The target is an HTH cro/C1-type domain-containing protein.

Target sequence: MAIKTERWDAAEFLNDEEDIRLYLEAAFEDGEPAIIRAALNDVARARGMTALAKETGLSREALYKALGENGNPTLDTLVKLTRALGVRLSIAA

Starting nanobody, numbered sequentially along the chain: QLQLVESGGGLVQAGGSMRLSCAASRNVDLPTMGWHRQAPGKQRELVAKILVDKITYADSVKGRFTISRDNTKNTVYLQMNSLKVEDTAVYYCAAFRLSDMRQYWGQGTQVTVSS

Structure prediction before any mutation:
């Protein structure tokens, strides 16, 4: 009855932009801020922090802090990041 | 605590078929479930996965293997047809649990394909 667990590694399981969108959608549907932040962090790290910093106009340090364990990204950061990841925030009815 | 329970596996002749099943012990949110395999002396590799409703297959099994999922039971299946000796491996069920952000693994089931 050995149960194996390990930290989720998004790079191993998210192969394209559609995977990224579906993963983020599941996290946002869950709604817990810590889950959303962790999912965004996973995707950002898999995509490349340096590239995302350039595209968003944010420093790598700012991205690491915003998406880290105790981060609290601003709305501006969230909008810039999601757009750079190829998704848009919207309200579902 | 979440457990993944695999069933199926065993010995089969090349060209034969086999079906694997994997059930989660709890009805929890698992946005992705899938199958990996590890042959002796090789690294574990993805075979097939379902992320939400998107299916992905390794190139080596496309057209021969079919993954499916029963969300009402949190159960994933792998239908393996036209089996080859190269498919011999321990097959592991895998699932990602959203609430704790962790990947869970089953104990593995041996699939042996004889020529």
């Amino acid at each position: 009855m050995a149960i194996k667990t390990e930290r989720w590694d998004a790079a191993e399981f998210l192969n394209d932009e559609e995977d990224i969108r579906l993963y983020l959608e599941a996290a946002f549907e869950d709604g817990e801020p810590a889950i959303i932040r962790a999912a965004l962090n996973d995707v950002a790290r898999a995509r490349g922090m340096t590239a995302l910093a350039k595209e968003t106009g944010l420093s790598r340090e700012a991205l690491y802090k915003a998406l880290g364990e105790n981060g609290n990204p601003t709305l501006d950061t969230l909008v810039k990041l999601t757009r750079a990841l190829g998704v848009r925030l919207s309200i579902a009815a | 605590q979440l457990q993944l329970v695999e069933s199926g596996g065993g010995l089969v002749q090349a060209g034969g078929s086999m079906r694997l099943s994997c059930a989660a012990s709890r009805n929890v949110d698992l946005p992705t479930m899938g199958w990996h395999r590890q042959a002796p002396g090789k690294q574990r590799e993805l075979v097939a996965k379902i992320l939400v409703d998107k299916i992905t297959y390794a190139d080596s099994v496309k057209g021969r293997f079919t993954i499916s999922r029963d969300n009402t039971k949190n159960t994933v299946y792998l239908q393996m047809n036209s089996l080859k000796v190269e498919d011999t491996a321990v097959y592991y069920c895998a699932a990602f649990r959203l609430s704790d952000m962790r990947q869970y693994w089953g104990q593995g089931t041996q699939v042996t394909v004889s020529s």

All structures and binding outcomes here are computed predictions, not experimental measurements.

## Round 1: D53M, L98W, M101W

The binder's Asp53 grazes target Leu22, while in CDR3 its Leu98 rests on target Asp30 and Ile35, and its Met101 on Ile35 and Ala38. Binding is predicted to be far worse than for the parent sequence, the best design so far. No reliable pose emerges; two tryptophans may be too bulky.

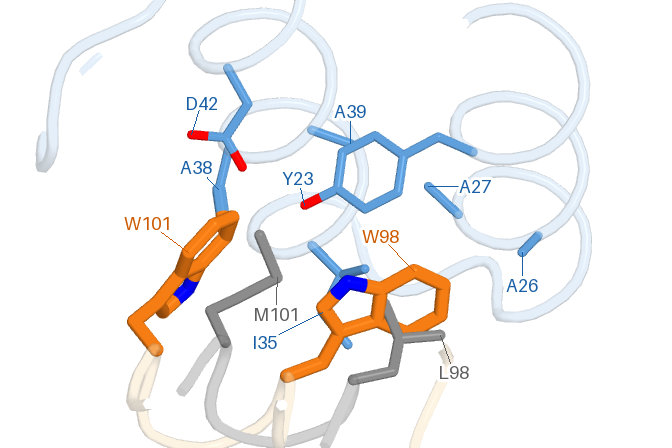
L98W and M101W (old side chains gray, new orange) near target Tyr23, Ile35 and Ala38 (blue). Dashes in these pictures mark polar contacts in a single prediction; some don't hold up in repeat predictions, and the text doesn't count them.

## Round 2: D29P, M33Q, R102P

The binder's Asp29 and Met33, in CDR1, make no lasting target contact, while its Arg102 hydrogen-bonds to target Thr5 and touches Glu6. Predicted binding deteriorates sharply, leaving the pose uncertain. The prolines may distort their loops.

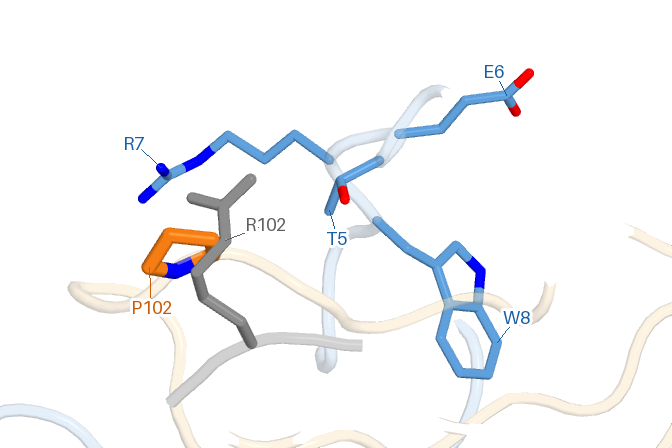
R102P beside target Thr5, Glu6, Arg7 and Trp8.

## Round 3: L51I

Binder Leu51, in CDR2, lies against target Asp19 and Leu22. With L51I, affinity is expected to hold steady, so the parent sequence stays. Isoleucine trades target Leu22 for Phe13, apparently an even hydrophobic exchange.

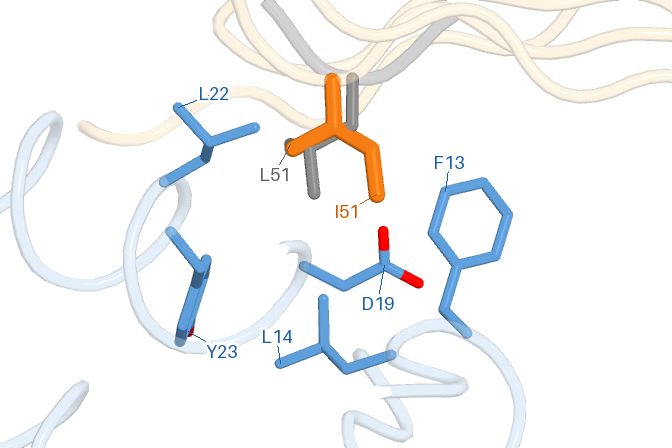
L51I near target Phe13, Asp19 and Leu22.

## Round 4: F96L

Binder Phe96, in CDR3, meets target Trp8 and Tyr23. The F96L variant is predicted to bind less avidly than the parent sequence. It cannot be placed confidently, so contacts do not explain the loss.

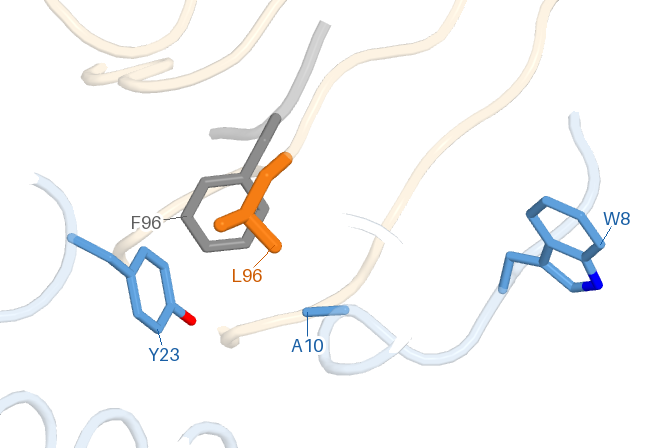
F96L near target Trp8, Ala10 and Tyr23.

## Round 5: Q103L

Binder Gln103, in CDR3, pairs its backbone with target Glu6 and leans on Glu6 and Phe13. The Q103L variant is modelled as binding more tightly and becomes the parent sequence. Leucine keeps those contacts and adds target Trp8, probably suiting the aromatic rings better than a polar amide does.

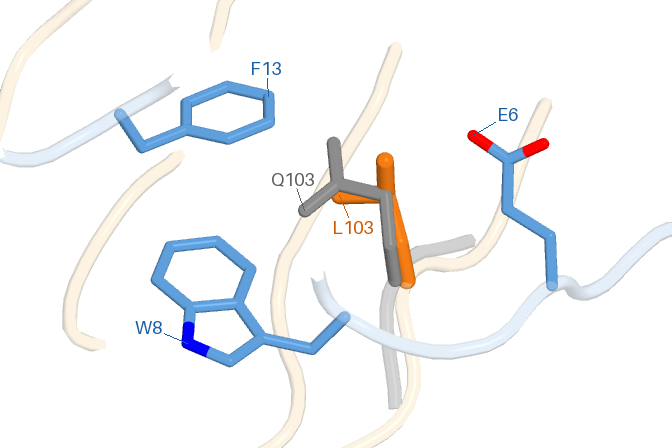
Q103L among target Glu6, Trp8 and Phe13.

## Round 6: K54R

Binder Lys54, in CDR2, forms salt bridges with target Asp16 and Asp19 and touches Glu18 and Leu22. K54R has essentially no predicted effect and is not kept. Arginine makes the same contacts, suggesting either positive side chain suits this acidic patch.

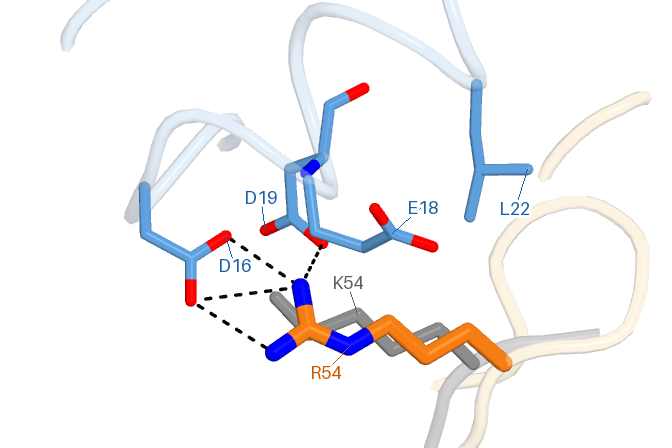
K54R near target Asp16, Glu18, Asp19 and Leu22.

## Round 7: R102P

Binder Arg102, the CDR3 partner of target Thr5 and Glu6, now changes alone. Its computed binding is judged far worse than the parent's. Proline touches target Arg7 instead, and the pose shifts, taking binder Thr32 and Phe96 off target Trp8. The lost hydrogen bond and constrained backbone may both contribute.

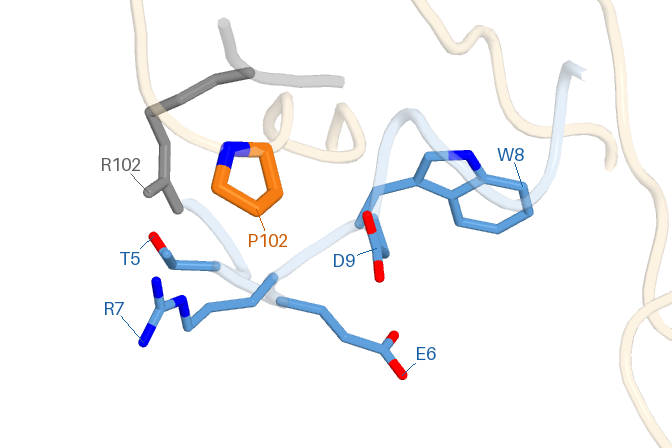
R102P alongside target Thr5 through Asp9.

## Round 8: L51Y

Tyrosine replaces binder Leu51, which sits on target Asp19 and Leu22. Relative to the parent sequence, predicted binding deteriorates greatly. There is no dependable pose, but since isoleucine is tolerated, the ring may be too large beside this target helix.

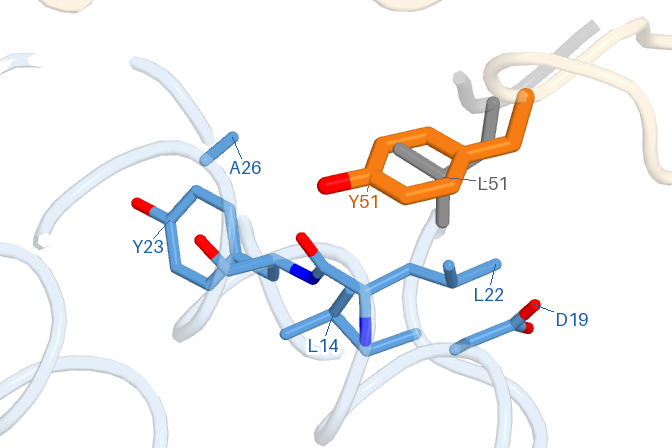
L51Y near target Asp19, Leu22 and Tyr23.

## Round 9: F96N

Asparagine replaces binder Phe96 against target Trp8 and Tyr23. With this mutation, affinity is expected to fall. Asn96 hydrogen-bonds to target Tyr23 but leaves Trp8, and binder Leu103 loses its backbone bond to target Glu6. A polar contact seems poor compensation for hydrophobic packing.

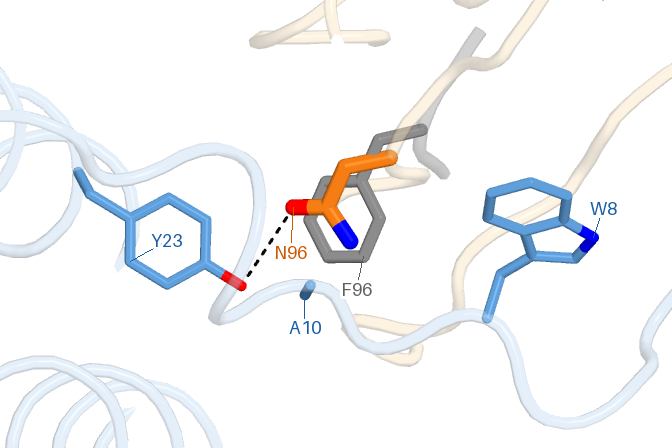
F96N near target Trp8, Ala10 and Tyr23.

## Round 10: T32Y

Binder Thr32, in CDR1, touches target Trp8. The T32Y variant is predicted to bind more avidly and becomes the parent sequence, retaining Q103L. Tyrosine spans target Trp8 and Phe13, plausibly burying more aromatic surface. Elsewhere, binder Leu98 and Met101 gain target Ala27 and Ala39 respectively, although binder Arg44 loses a salt bridge to target Glu6.

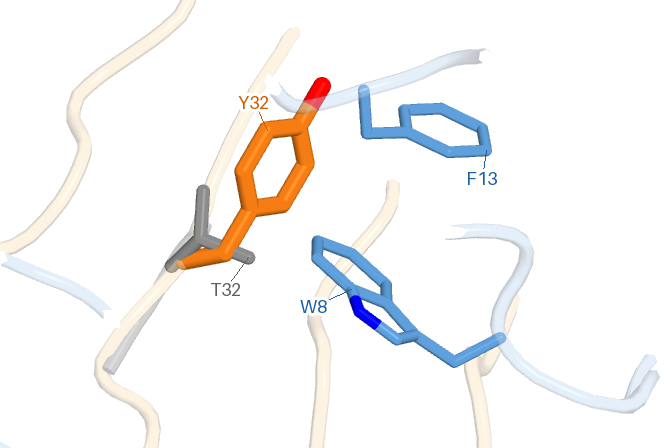
T32Y beside target Trp8 and Phe13.

## Round 11: F96Y, L98D, R102G

Binder Phe96 contacts target Trp8 and Tyr23; binder Leu98, target Ala27, Asp30 and Ile35; and binder Arg102, target Thr5 and Glu6. Together the mutations greatly weaken predicted binding, and no clear pose results. Placing aspartate near target Asp30 and nonpolar Ile35 may be costly, though its effect is not isolated.

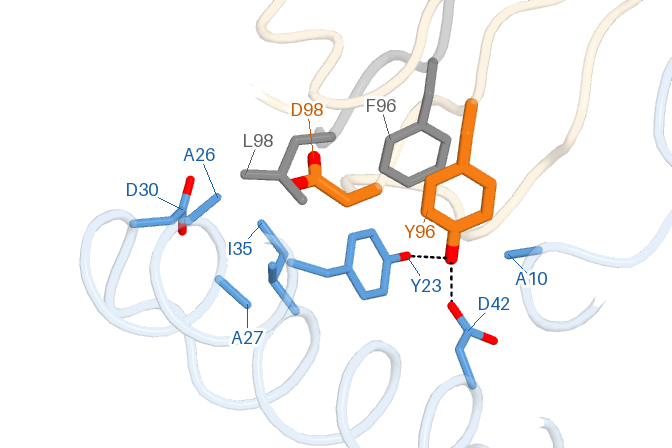
F96Y and L98D near target Tyr23, Ala27, Asp30 and Ile35.

## Round 12: D53N

Binder Asp53, in CDR2, only brushes target Leu22. D53N leaves predicted binding about the same and is not kept. Asparagine is equally peripheral, which probably explains why the charge matters little.

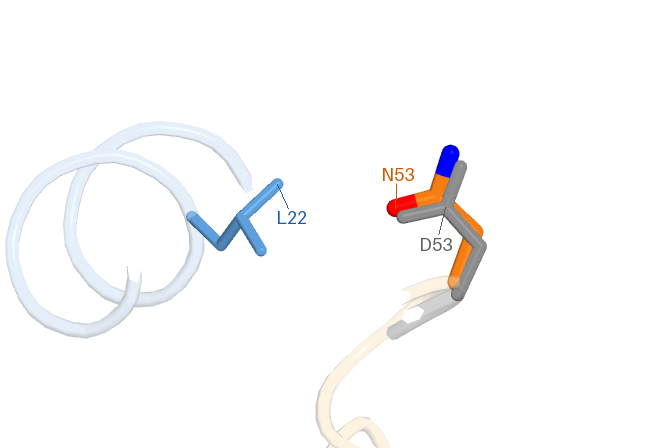
D53N near target Leu22.

## Round 13: K54I, M101L, L103N

Binder Lys54 pairs with target Asp16, Glu18 and Asp19; binder Met101 covers target Ala38 and Ala39; and binder Leu103 lies on target Glu6, Trp8 and Phe13. Computed binding is judged far worse than the parent's, with no trustworthy pose. Losing the charge at 54 and the hydrophobic group at 103 could each hurt.

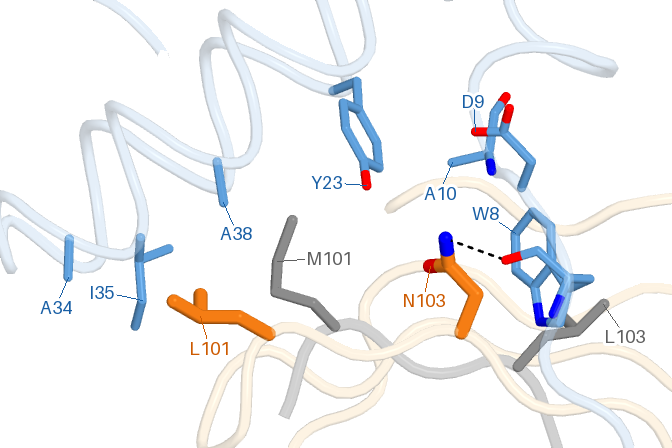
L103N and M101L near target Trp8, Tyr23, Ile35 and Ala38.

## Round 14: Y104E

Binder Tyr104, in CDR3, rests on target Thr5. With Y104E, predicted binding deteriorates. Glutamate hardly reaches that threonine, and binder Arg102 lets go of target Thr5 and Glu6, suggesting the ring steadies this stretch against the target strand.

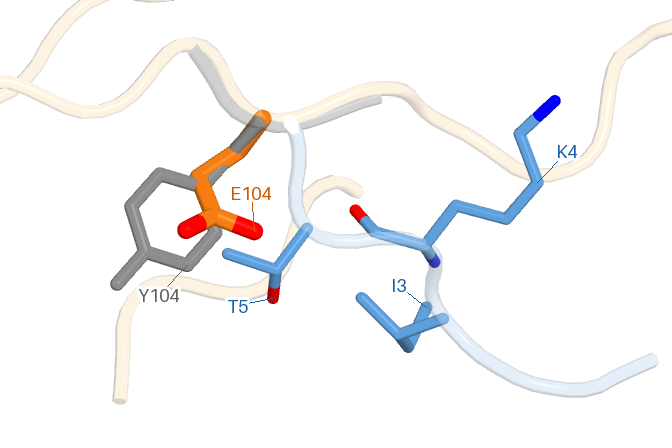
Y104E beside target Ile3, Lys4 and Thr5.

## Round 15: F96Y

F96Y adds a hydroxyl to the binder ring that meets target Trp8 and Tyr23. Affinity is expected to fall. Tyrosine keeps both partners and adds target Phe13, but binder Leu98 and Met101 lose target Ala27 and Ala39. Accommodating the hydroxyl may displace CDR3.

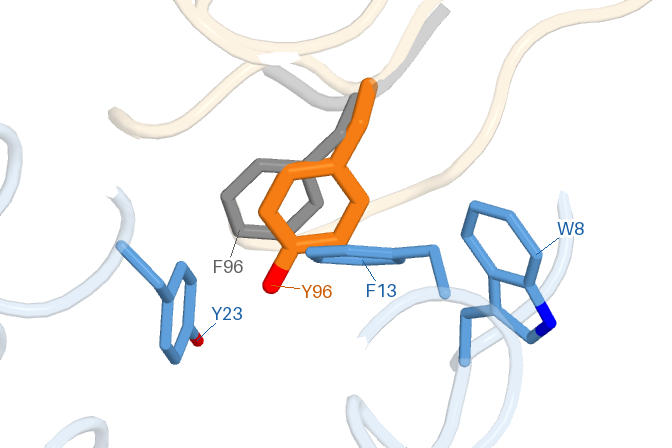
F96Y among target Trp8, Phe13 and Tyr23.

## Round 16: F96N

Binder Phe96, still against target Trp8 and Tyr23, again becomes asparagine, now alongside T32Y. This variant is predicted to bind far less avidly than the parent sequence. Asn96 retains only target Trp8, and binder Met101 leaves target Ala38 and Ala39. A small polar residue apparently cannot keep CDR3 seated.

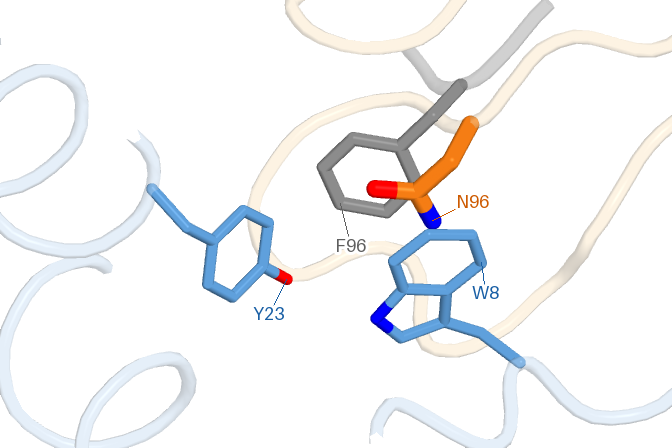
F96N near target Trp8 and Tyr23.

## Round 17: Y32A, K54R, L103E

Binder Tyr32 and Leu103 both cover target Trp8 and Phe13, while binder Lys54 faces the acidic patch. The variant is modelled as binding less tightly than the parent sequence. Ala32 loses target Trp8, and Glu103 loses target Phe13 while approaching the like-charged target Glu6. These are likelier causes than K54R, which was neutral alone.

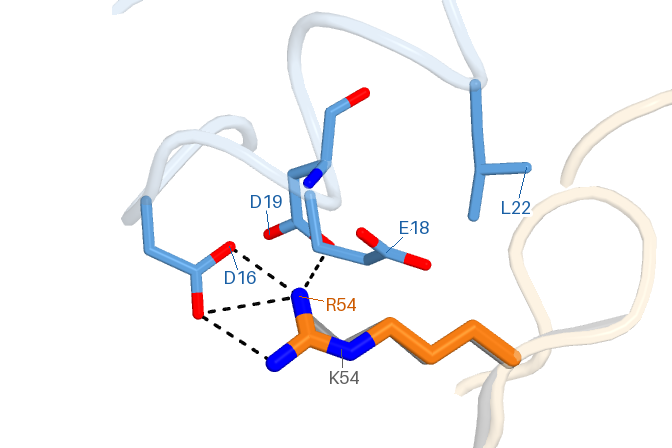
K54R with target Asp16, Glu18, Asp19 and Leu22.

## Round 18: K54R, F96L, L98I

Binder Lys54 engages the acidic patch; binder Phe96, target Trp8 and Tyr23; and binder Leu98, target Ala27, Asp30 and Ile35. Together the mutations improve predicted binding and are carried forward.

Each new residue keeps its packing partners, though Arg54 lacks the salt bridge to target Glu18. Binder Pro31 reaches target Ala26, and binder Met101 gains target Tyr23 and a backbone hydrogen bond with Trp8, while binder Trp105 releases target Glu6. The loops may settle more snugly. Because F96L alone was unfavorable in the starting design, its effect seems to depend on context, and no single mutation can take the credit.

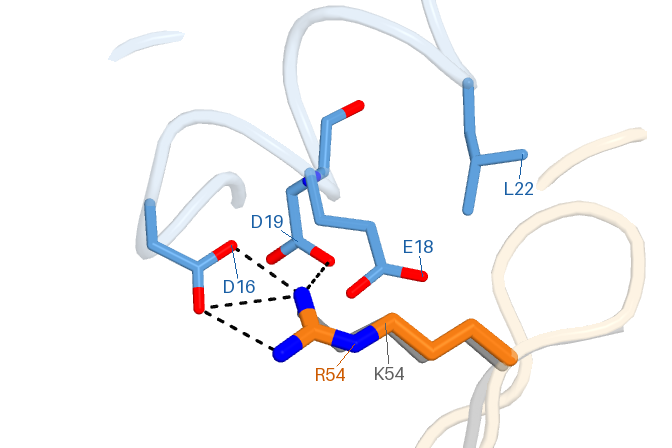
K54R beside target Asp16, Glu18, Asp19 and Leu22.

## The final design

The best design carries T32Y, K54R, F96L, L98I and Q103L, and is predicted to bind far better than the starting nanobody, with a confidently modelled interface.

Final sequence: QLQLVESGGGLVQAGGSMRLSCAASRNVDLPYMGWHRQAPGKQRELVAKILVDRITYADSVKGRFTISRDNTKNTVYLQMNSLKVEDTAVYYCAALRISDMRLYWGQGTQVTVSS

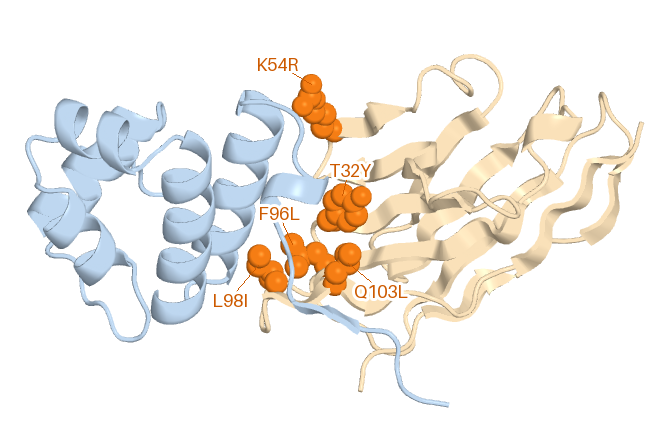
The final complex, with the target pale blue, the binder pale orange and the mutated side chains as orange spheres.

## What this target wants

The predictions favor hydrophobic coverage of target Trp8, Phe13 and Tyr23. On the binder, that means tyrosine at 32, leucine at 103 and a nonpolar residue at 96: phenylalanine, or leucine in the final combination. They also favor binder Arg102 through Trp105 lying along target Lys4 through Glu6, with backbone pairing intact and tyrosine at 104.

Around this core, lysine or arginine at binder position 54 complements target Asp16 and Asp19. Leucine or isoleucine at 51 and 98, and methionine at 101, fit against the target helices.

The predictions disfavor proline at binder position 102, tyrosine at 51, asparagine or tyrosine at 96, and glutamate at 104. Tryptophan at 98 and 101, aspartate at 98, and asparagine or glutamate at 103 also look risky, although they were tried only in combinations.